# Editing a helical minibinder against an MTH938/NDUFAF3 family protein

The target, an MTH938/NDUFAF3 family protein from Fangia hongkongensis: MNLELEQPDSNIYIKHFENGKIAFPQHESSKNVIFDREKIIVPDWSVSKITCLNEENIKALIHPKYEIVLLGTGNSLIIPPKEILHAFAKIGKSLDFMNSNAACRTFNLLAHDEREVIAAIIV

The starting binder, 81 residues long: MKLSKEKKEELKELIKEYREASREVLEAITGGEPIDIESVARAKELANEIAALKGSLEVWLAVRRFFSTIMELIDEQEEKQ

In silico complex, binder last:
Amino acid sequence: MNLELEQPDSNIYIKHFENGKIAFPQHESSKNVIFDREKIIVPDWSVSKITCLNEENIKALIHPKYEIVLLGTGNSLIIPPKEILHAFAKIGKSLDFMNSNAACRTFNLLAHDEREVIAAIIV
Amino acid sequence: MKLSKEKKEELKELIKEYREASREVLEAITGGEPIDIESVARAKELANEIAALKGSLEVWLAVRRFFSTIMELIDEQEEKQ
């Protein structure tokens, strides 16, 4: 018995990011979101401003499975708090932050190459 | 690589902006001036956009590695103050 099932619509990728919305193959959202290649992990991320990042709201991002952590900071680049940058450095990772449109394009590039990427996007 | 006319124009604009932003960072480094984190983050963002638009994972990874080194330099200069 083959227990591996084909799931042709299981891959997460961004179809477009515009007009305050992020569009996935099966739905779109105007809420801030965390997702990886397989699923939307946090469909309504409680972080509205990058300056409010803290240890609790980044917990999903620091999971050991993720090689690359992307942060989309909205329509413009916003530098995360130094404490947050240091939190990632303590676990041997860097937080890759950029404007949200760039983060979406980068996610698609990395996910297409099957990298273990997680993205947190301010929409 | 498949680039539409619109993506080629976007790429040209991004490269122009990147040259300006990276020059500012390089002038700070070569002139012995403190490196500004906002200037570095801007240059990195532009390089990332260029790599993503070209669809080049290799370039994206190289950008990531290079700017990690720059960020370490910023951390070192702040510790010496």

All structures and binding effects described here were computed, and none was measured.

The binder's second helix lay across target L77, I79 and F97–N99. From its third helix, W60 reached target I68, L70, T106, L109 and L110. Salt bridges joined binder K44 and R64 to target D96, binder E10 to target R105, and binder E78 to target K82.

Each variant was built on the best design so far, called the reference, which was initially the starting binder.

## K44N/A51T/L57K

Carrying K44N/A51T/L57K, the binder was predicted to bind far worse than the reference. No reliable complex emerged, leaving only the old contacts as clues. Asparagine could not reproduce K44's salt bridge to target D96, while A51 had grazed target L109 and L57 had rested against target D113. Any of the edits could have been responsible.

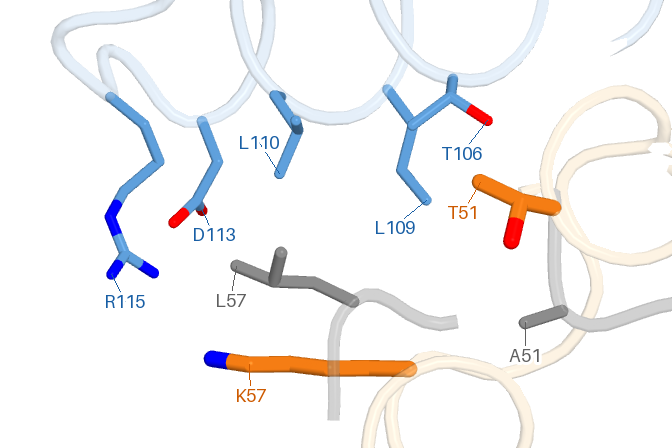
L57K and A51T laid onto the earlier pose near target L109 and D113, with old side chains gray, new ones orange and target residues blue. Dashes in these pictures mark polar contacts in a single prediction; a bond that most other predictions lack is treated as absent in the text.

## L53E

Following L53E, the binder was expected to hold the target far less tightly. L53, on the second helix, had only brushed target R105. Glutamate might seem a natural partner for arginine, yet no dependable pose was found, and so faint a contact does not explain the loss.

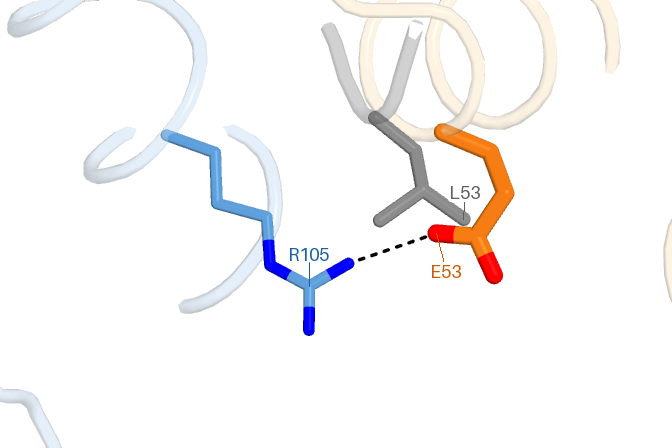
L53E beside target R105.

## A41L/W60H/R64S

The predicted affinity of A41L/W60H/R64S came out far behind the reference, and its placement was uncertain. Leucine added bulk where A41 had met target I79 and F97, histidine shrank the broadly packed W60, and serine removed R64's charge beside target D96. These effects could not be separated.

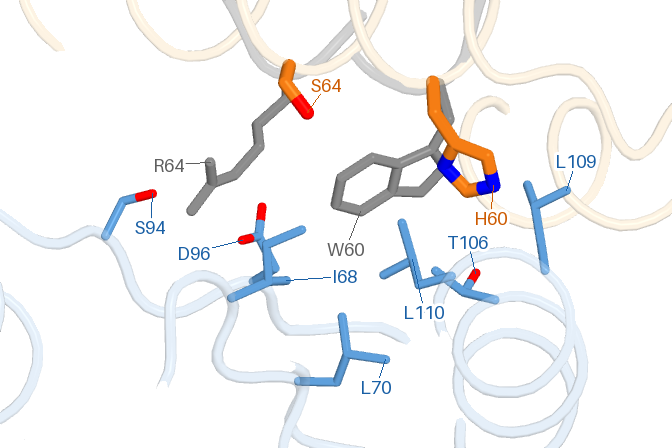
W60H and R64S laid onto the earlier pose, with target I68, L70, D96 and L110.

## E38Y

Versus the reference, E38Y was predicted to be a far stronger binder. On the second helix, glutamate had lain against target I79, whereas tyrosine covered both I79 and L77. An aromatic ring probably suited this hydrophobic loop better than a carboxylate did. This variant became the reference.

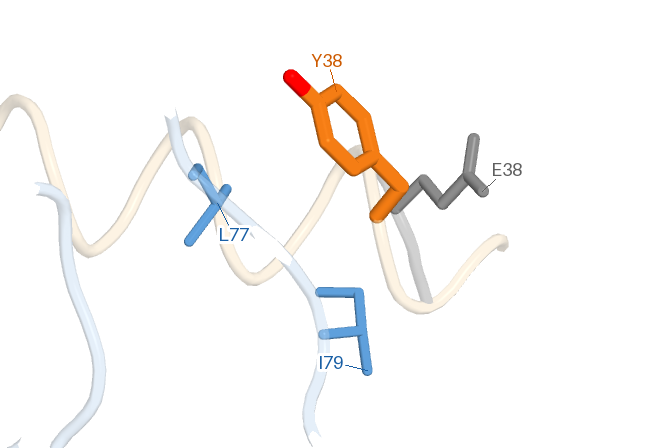
E38Y with target L77 and I79.

## N48I/A52I/W60N

The binder with N48I/A52I/W60N was a far weaker hit in the predictions. I48 settled against target M98, and I52 added target A102 to its contact with R105. N60 hydrogen-bonded to target T106 and kept L109, but gave up I68, L70, D96 and L110. Losing the large ring plausibly outweighed the new contacts.

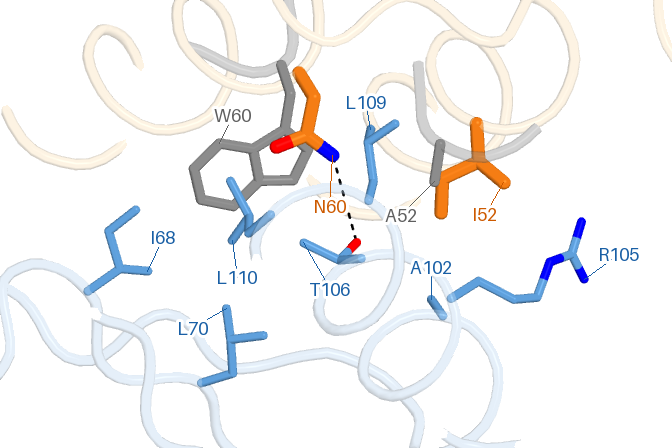
W60N and A52I among target I68, L70, A102, R105 and T106.

## R19K/W60Y/E79R

Carrying R19K/W60Y/E79R, the binder improved in predicted binding. Y60 touched fewer residues than tryptophan had, but kept target I68, T106 and L110 and formed a hydrogen bond to target D96. Binder positions 19 and 79 made no lasting contact before or after, so tyrosine was the likeliest contributor, though it was not tested alone. All three edits were carried forward.

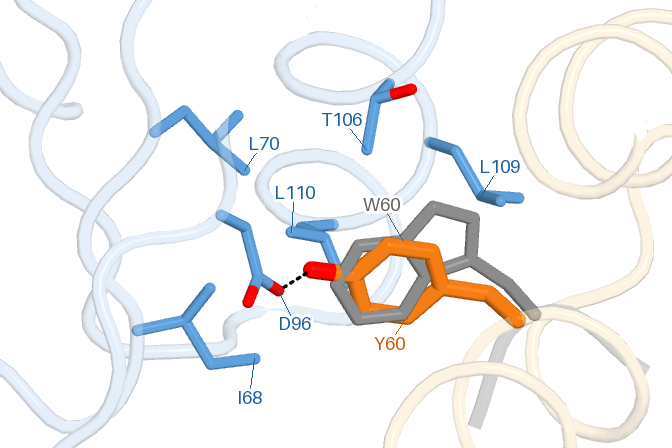
W60Y with target I68, D96, T106 and L110.

## I37R/N48A/L57V

Following I37R/N48A/L57V, the binder was expected to bind more tightly. Position 37 moved from target I79 to L85, and V57 added hydrophobic contact with target L109 while keeping D113. A48 largely withdrew from target M98. Elsewhere, binder E49 lost its hydrogen bond to target N99, and Y60 lost target I68. The gain could not be assigned to one edit, and the whole set entered the reference.

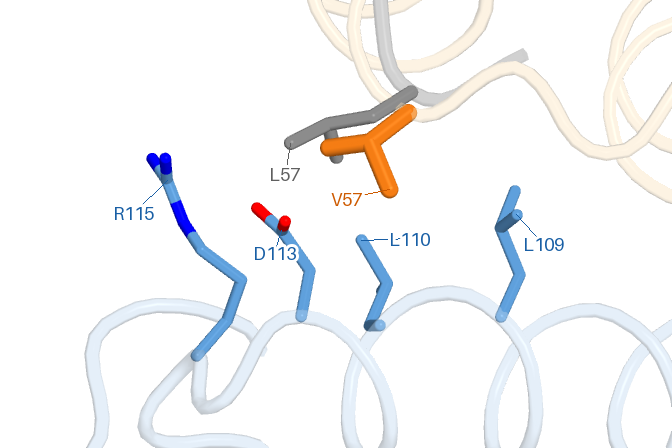
L57V near target L109, L110 and D113.

## R37Q/R64M/E78R

The computed affinity of R37Q/R64M/E78R came out behind the reference. M64 still touched target D96 but lacked arginine's salt bridge to it and hydrogen bond to target S94. Binder K44 lost its bridge to D96 too. R78 faced target K82 with a like charge, and Q37 shifted from target L85 to I79. Poorer charge pairing was a plausible cause.

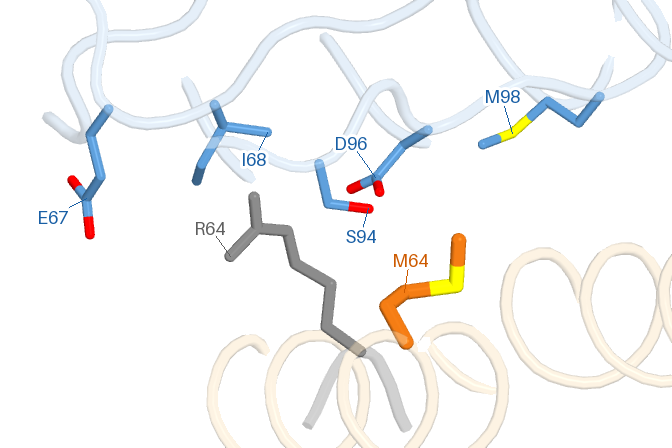
R64M beside target S94 and D96.

## E10D/K44R/L61F

Versus the reference, E10D/K44R/L61F was predicted to bind about equally well. D10 and R44 lost their predecessors' salt bridges to target R105 and D96, and binder E78 traded target K82 for a hydrogen bond to H86. F61 fitted against target I68, L110 and R115, where leucine had made little contact. Gains may have offset losses. The reference stayed.

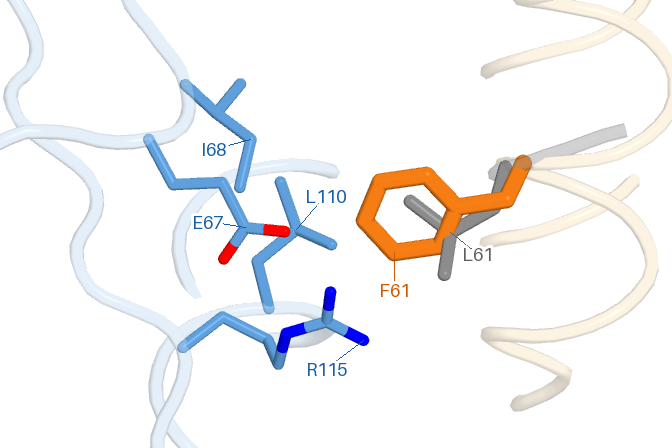
L61F with target I68, L110 and R115.

## E10L/E45V/L53P

The binder with E10L/E45V/L53P was a far weaker predicted hit, without a credible pose. Leucine could not pair with target R105 as E10 had, and valine's side chain could not replace E45's hydrogen bonds to target N99. Proline may also have distorted the second helix.

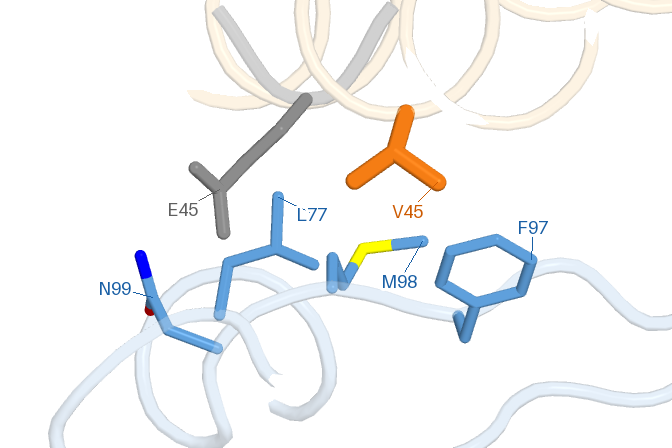
E45V near target M98 and N99.

## A41E/L53R/G55M

Carrying A41E/L53R/G55M, the binder was impaired in modelled binding. E41 brought a charge against hydrophobic target I79 and F97 and let go of L77. R53 put positive charge next to target R105, which lost its salt bridge with binder E10. Either mismatch could have hurt. M55, in a loop, only skimmed target L109, as glycine had.

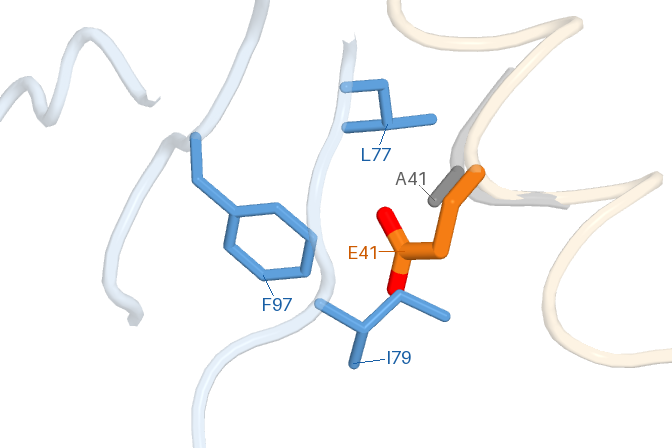
A41E among target L77, I79 and F97.

## E10L/E49G/L53F

Following E10L/E49G/L53F, the binder was expected to bind less tightly. L10 lost the salt bridge to target R105, and F53 made no steady contact despite its size. G49 gave up target A102 and, as glycine often does, may have loosened its helix.

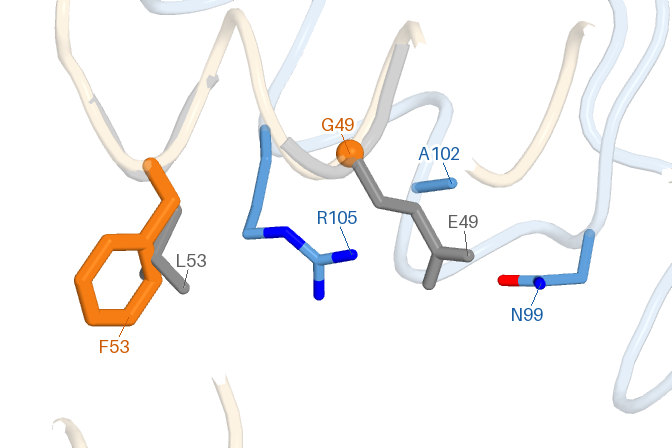
E49G and L53F near target A102 and R105.

## L53A

The predicted affinity of L53A came out about even with the reference, which was retained. Alanine brushed target R105 just as leucine had. Leucine's bulk therefore seemed to add little, although the glutamate variant had shown that not every replacement was tolerated.

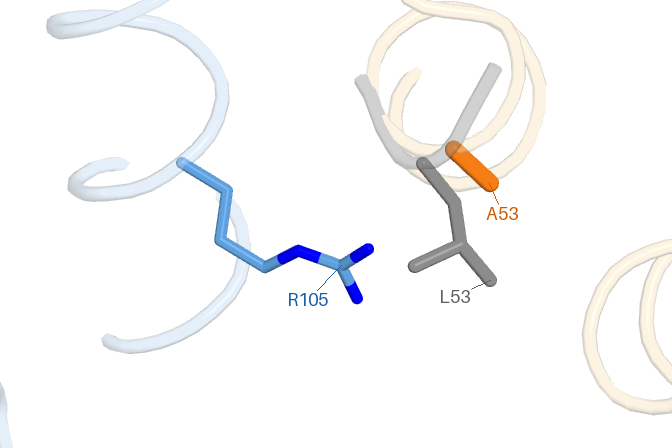
L53A beside target R105.

## E10Y/E45S/R64H

Versus the reference, E10Y/E45S/R64H was predicted to be a far weaker binder. S45 touched target L77 and M98 but lost the hydrogen bonds to N99. H64 hydrogen-bonded to target D96 without a salt bridge, and Y10 left target R105 for M1 and L3. The new packing apparently could not replace these polar links.

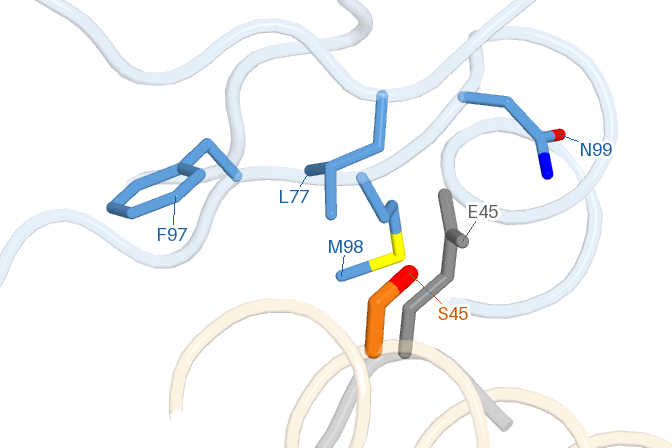
E45S with target L77, M98 and N99.

## E27K/E45Q/A52V

The binder with E27K/E45Q/A52V was a comparable hit in the predictions and did not replace the reference. Unlike serine, Q45 kept the hydrogen bond to the backbone of target N99, suggesting that reach and hydrogen bonding mattered more here than charge. V52 extended from target R105 to T106 and L109, while position 27 stayed off the interface.

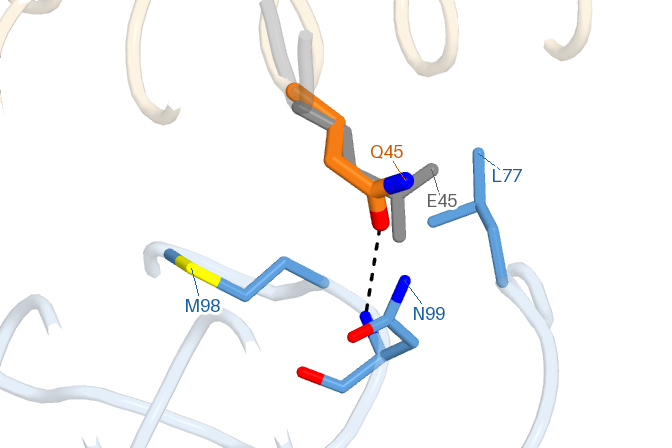
E45Q near target M98 and N99.

## R37K/A52V/R64S

Carrying R37K/A52V/R64S, the binder fell below the reference in predicted binding. S64 hydrogen-bonded to target D96 but lost the salt bridge and the link to target S94. K37 left target L85. V52 made the same contacts as in the preceding, neutral variant, so suspicion fell mainly on the lost arginines.

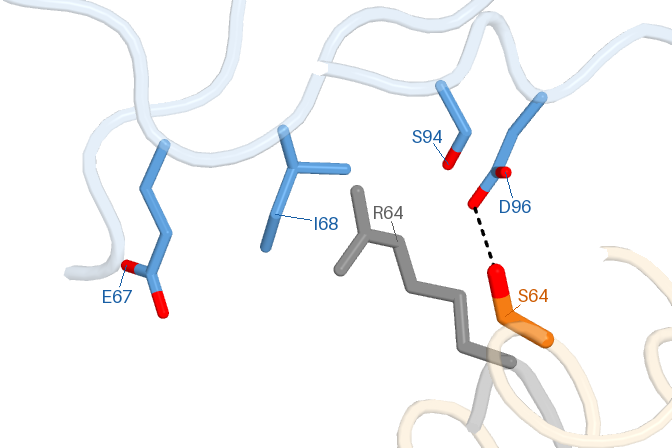
R64S beside target S94 and D96.

## A41L/E49Q/A52W

Following A41L/E49Q/A52W, the binder was expected to bind less tightly. Q49 and W52 each gained a hydrogen bond to target R105. However, L41 exchanged target L77 for I79, and binder Y38 lost I79. The larger residue at 41 may have crowded the tyrosine, although the bulk of W52 could also have contributed.

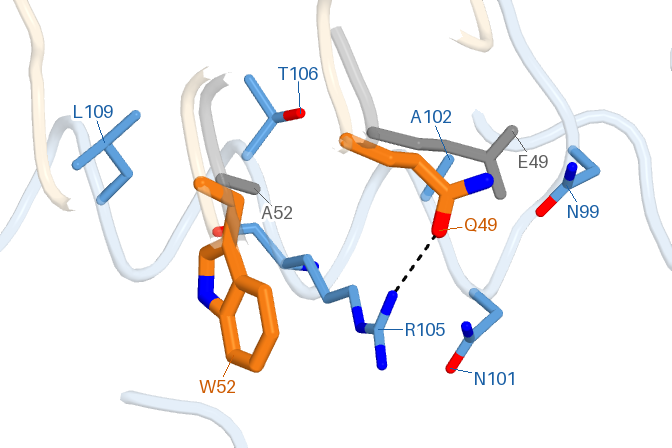
A52W and E49Q around target A102 and R105.

## Y60P

The predicted affinity of Y60P came out far behind the reference, with no trustworthy pose. Proline removed the hydroxyl available to target D96 and the ring that had lain against target T106 and L110. It probably disrupted the third helix as well.

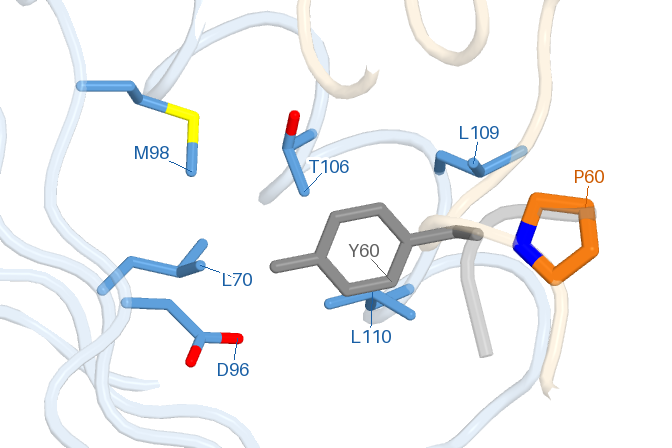
Y60P laid onto the earlier pose, near target D96, T106 and L110.

## The resulting design

The best design was the I37R/N48A/L57V variant, which also carried E38Y and R19K/W60Y/E79R. It was predicted to bind far better than the starting binder, in a well-defined pose.

Its sequence: MKLSKEKKEELKELIKEYKEASREVLEAITGGEPIDRYSVARAKELAAEIAALKGSVEVYLAVRRFFSTIMELIDEQERKQ

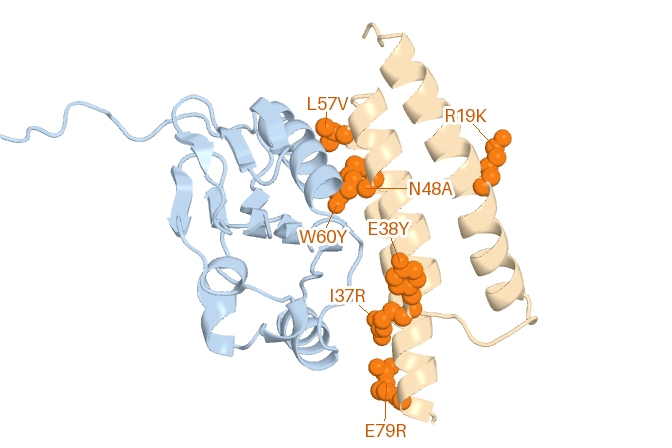
The final complex, with the target pale blue, the binder pale orange and side chains that differ from the start as orange spheres.

## What the predictions favor

The predictions favor a large aromatic residue at two binder positions. Tyrosine at 38, covering target L77 and I79, gave the only gain isolated to one edit. Tyrosine at 60 combined packing against target T106 and L110 with a hydrogen bond to D96. Variants with histidine, asparagine or proline there fared far worse.

They also favor arginine at 64 to pair with target D96, and glutamate or glutamine at 45 to reach the backbone of target N99. Alanine appeared to suit position 41 against target F97, and V57 and R37 belonged to an improving set. These preferences rest on combined edits and are less certain. The salt bridges from binder E10, K44 and E78 could be lost without net cost in a variant that gained contacts elsewhere.

The predictions argue against proline in the interface helices, bulk or charge at binder position 41, glutamate at 53, and positive charges facing target K82 or R105. Extra contacts alone did not reliably improve predicted binding.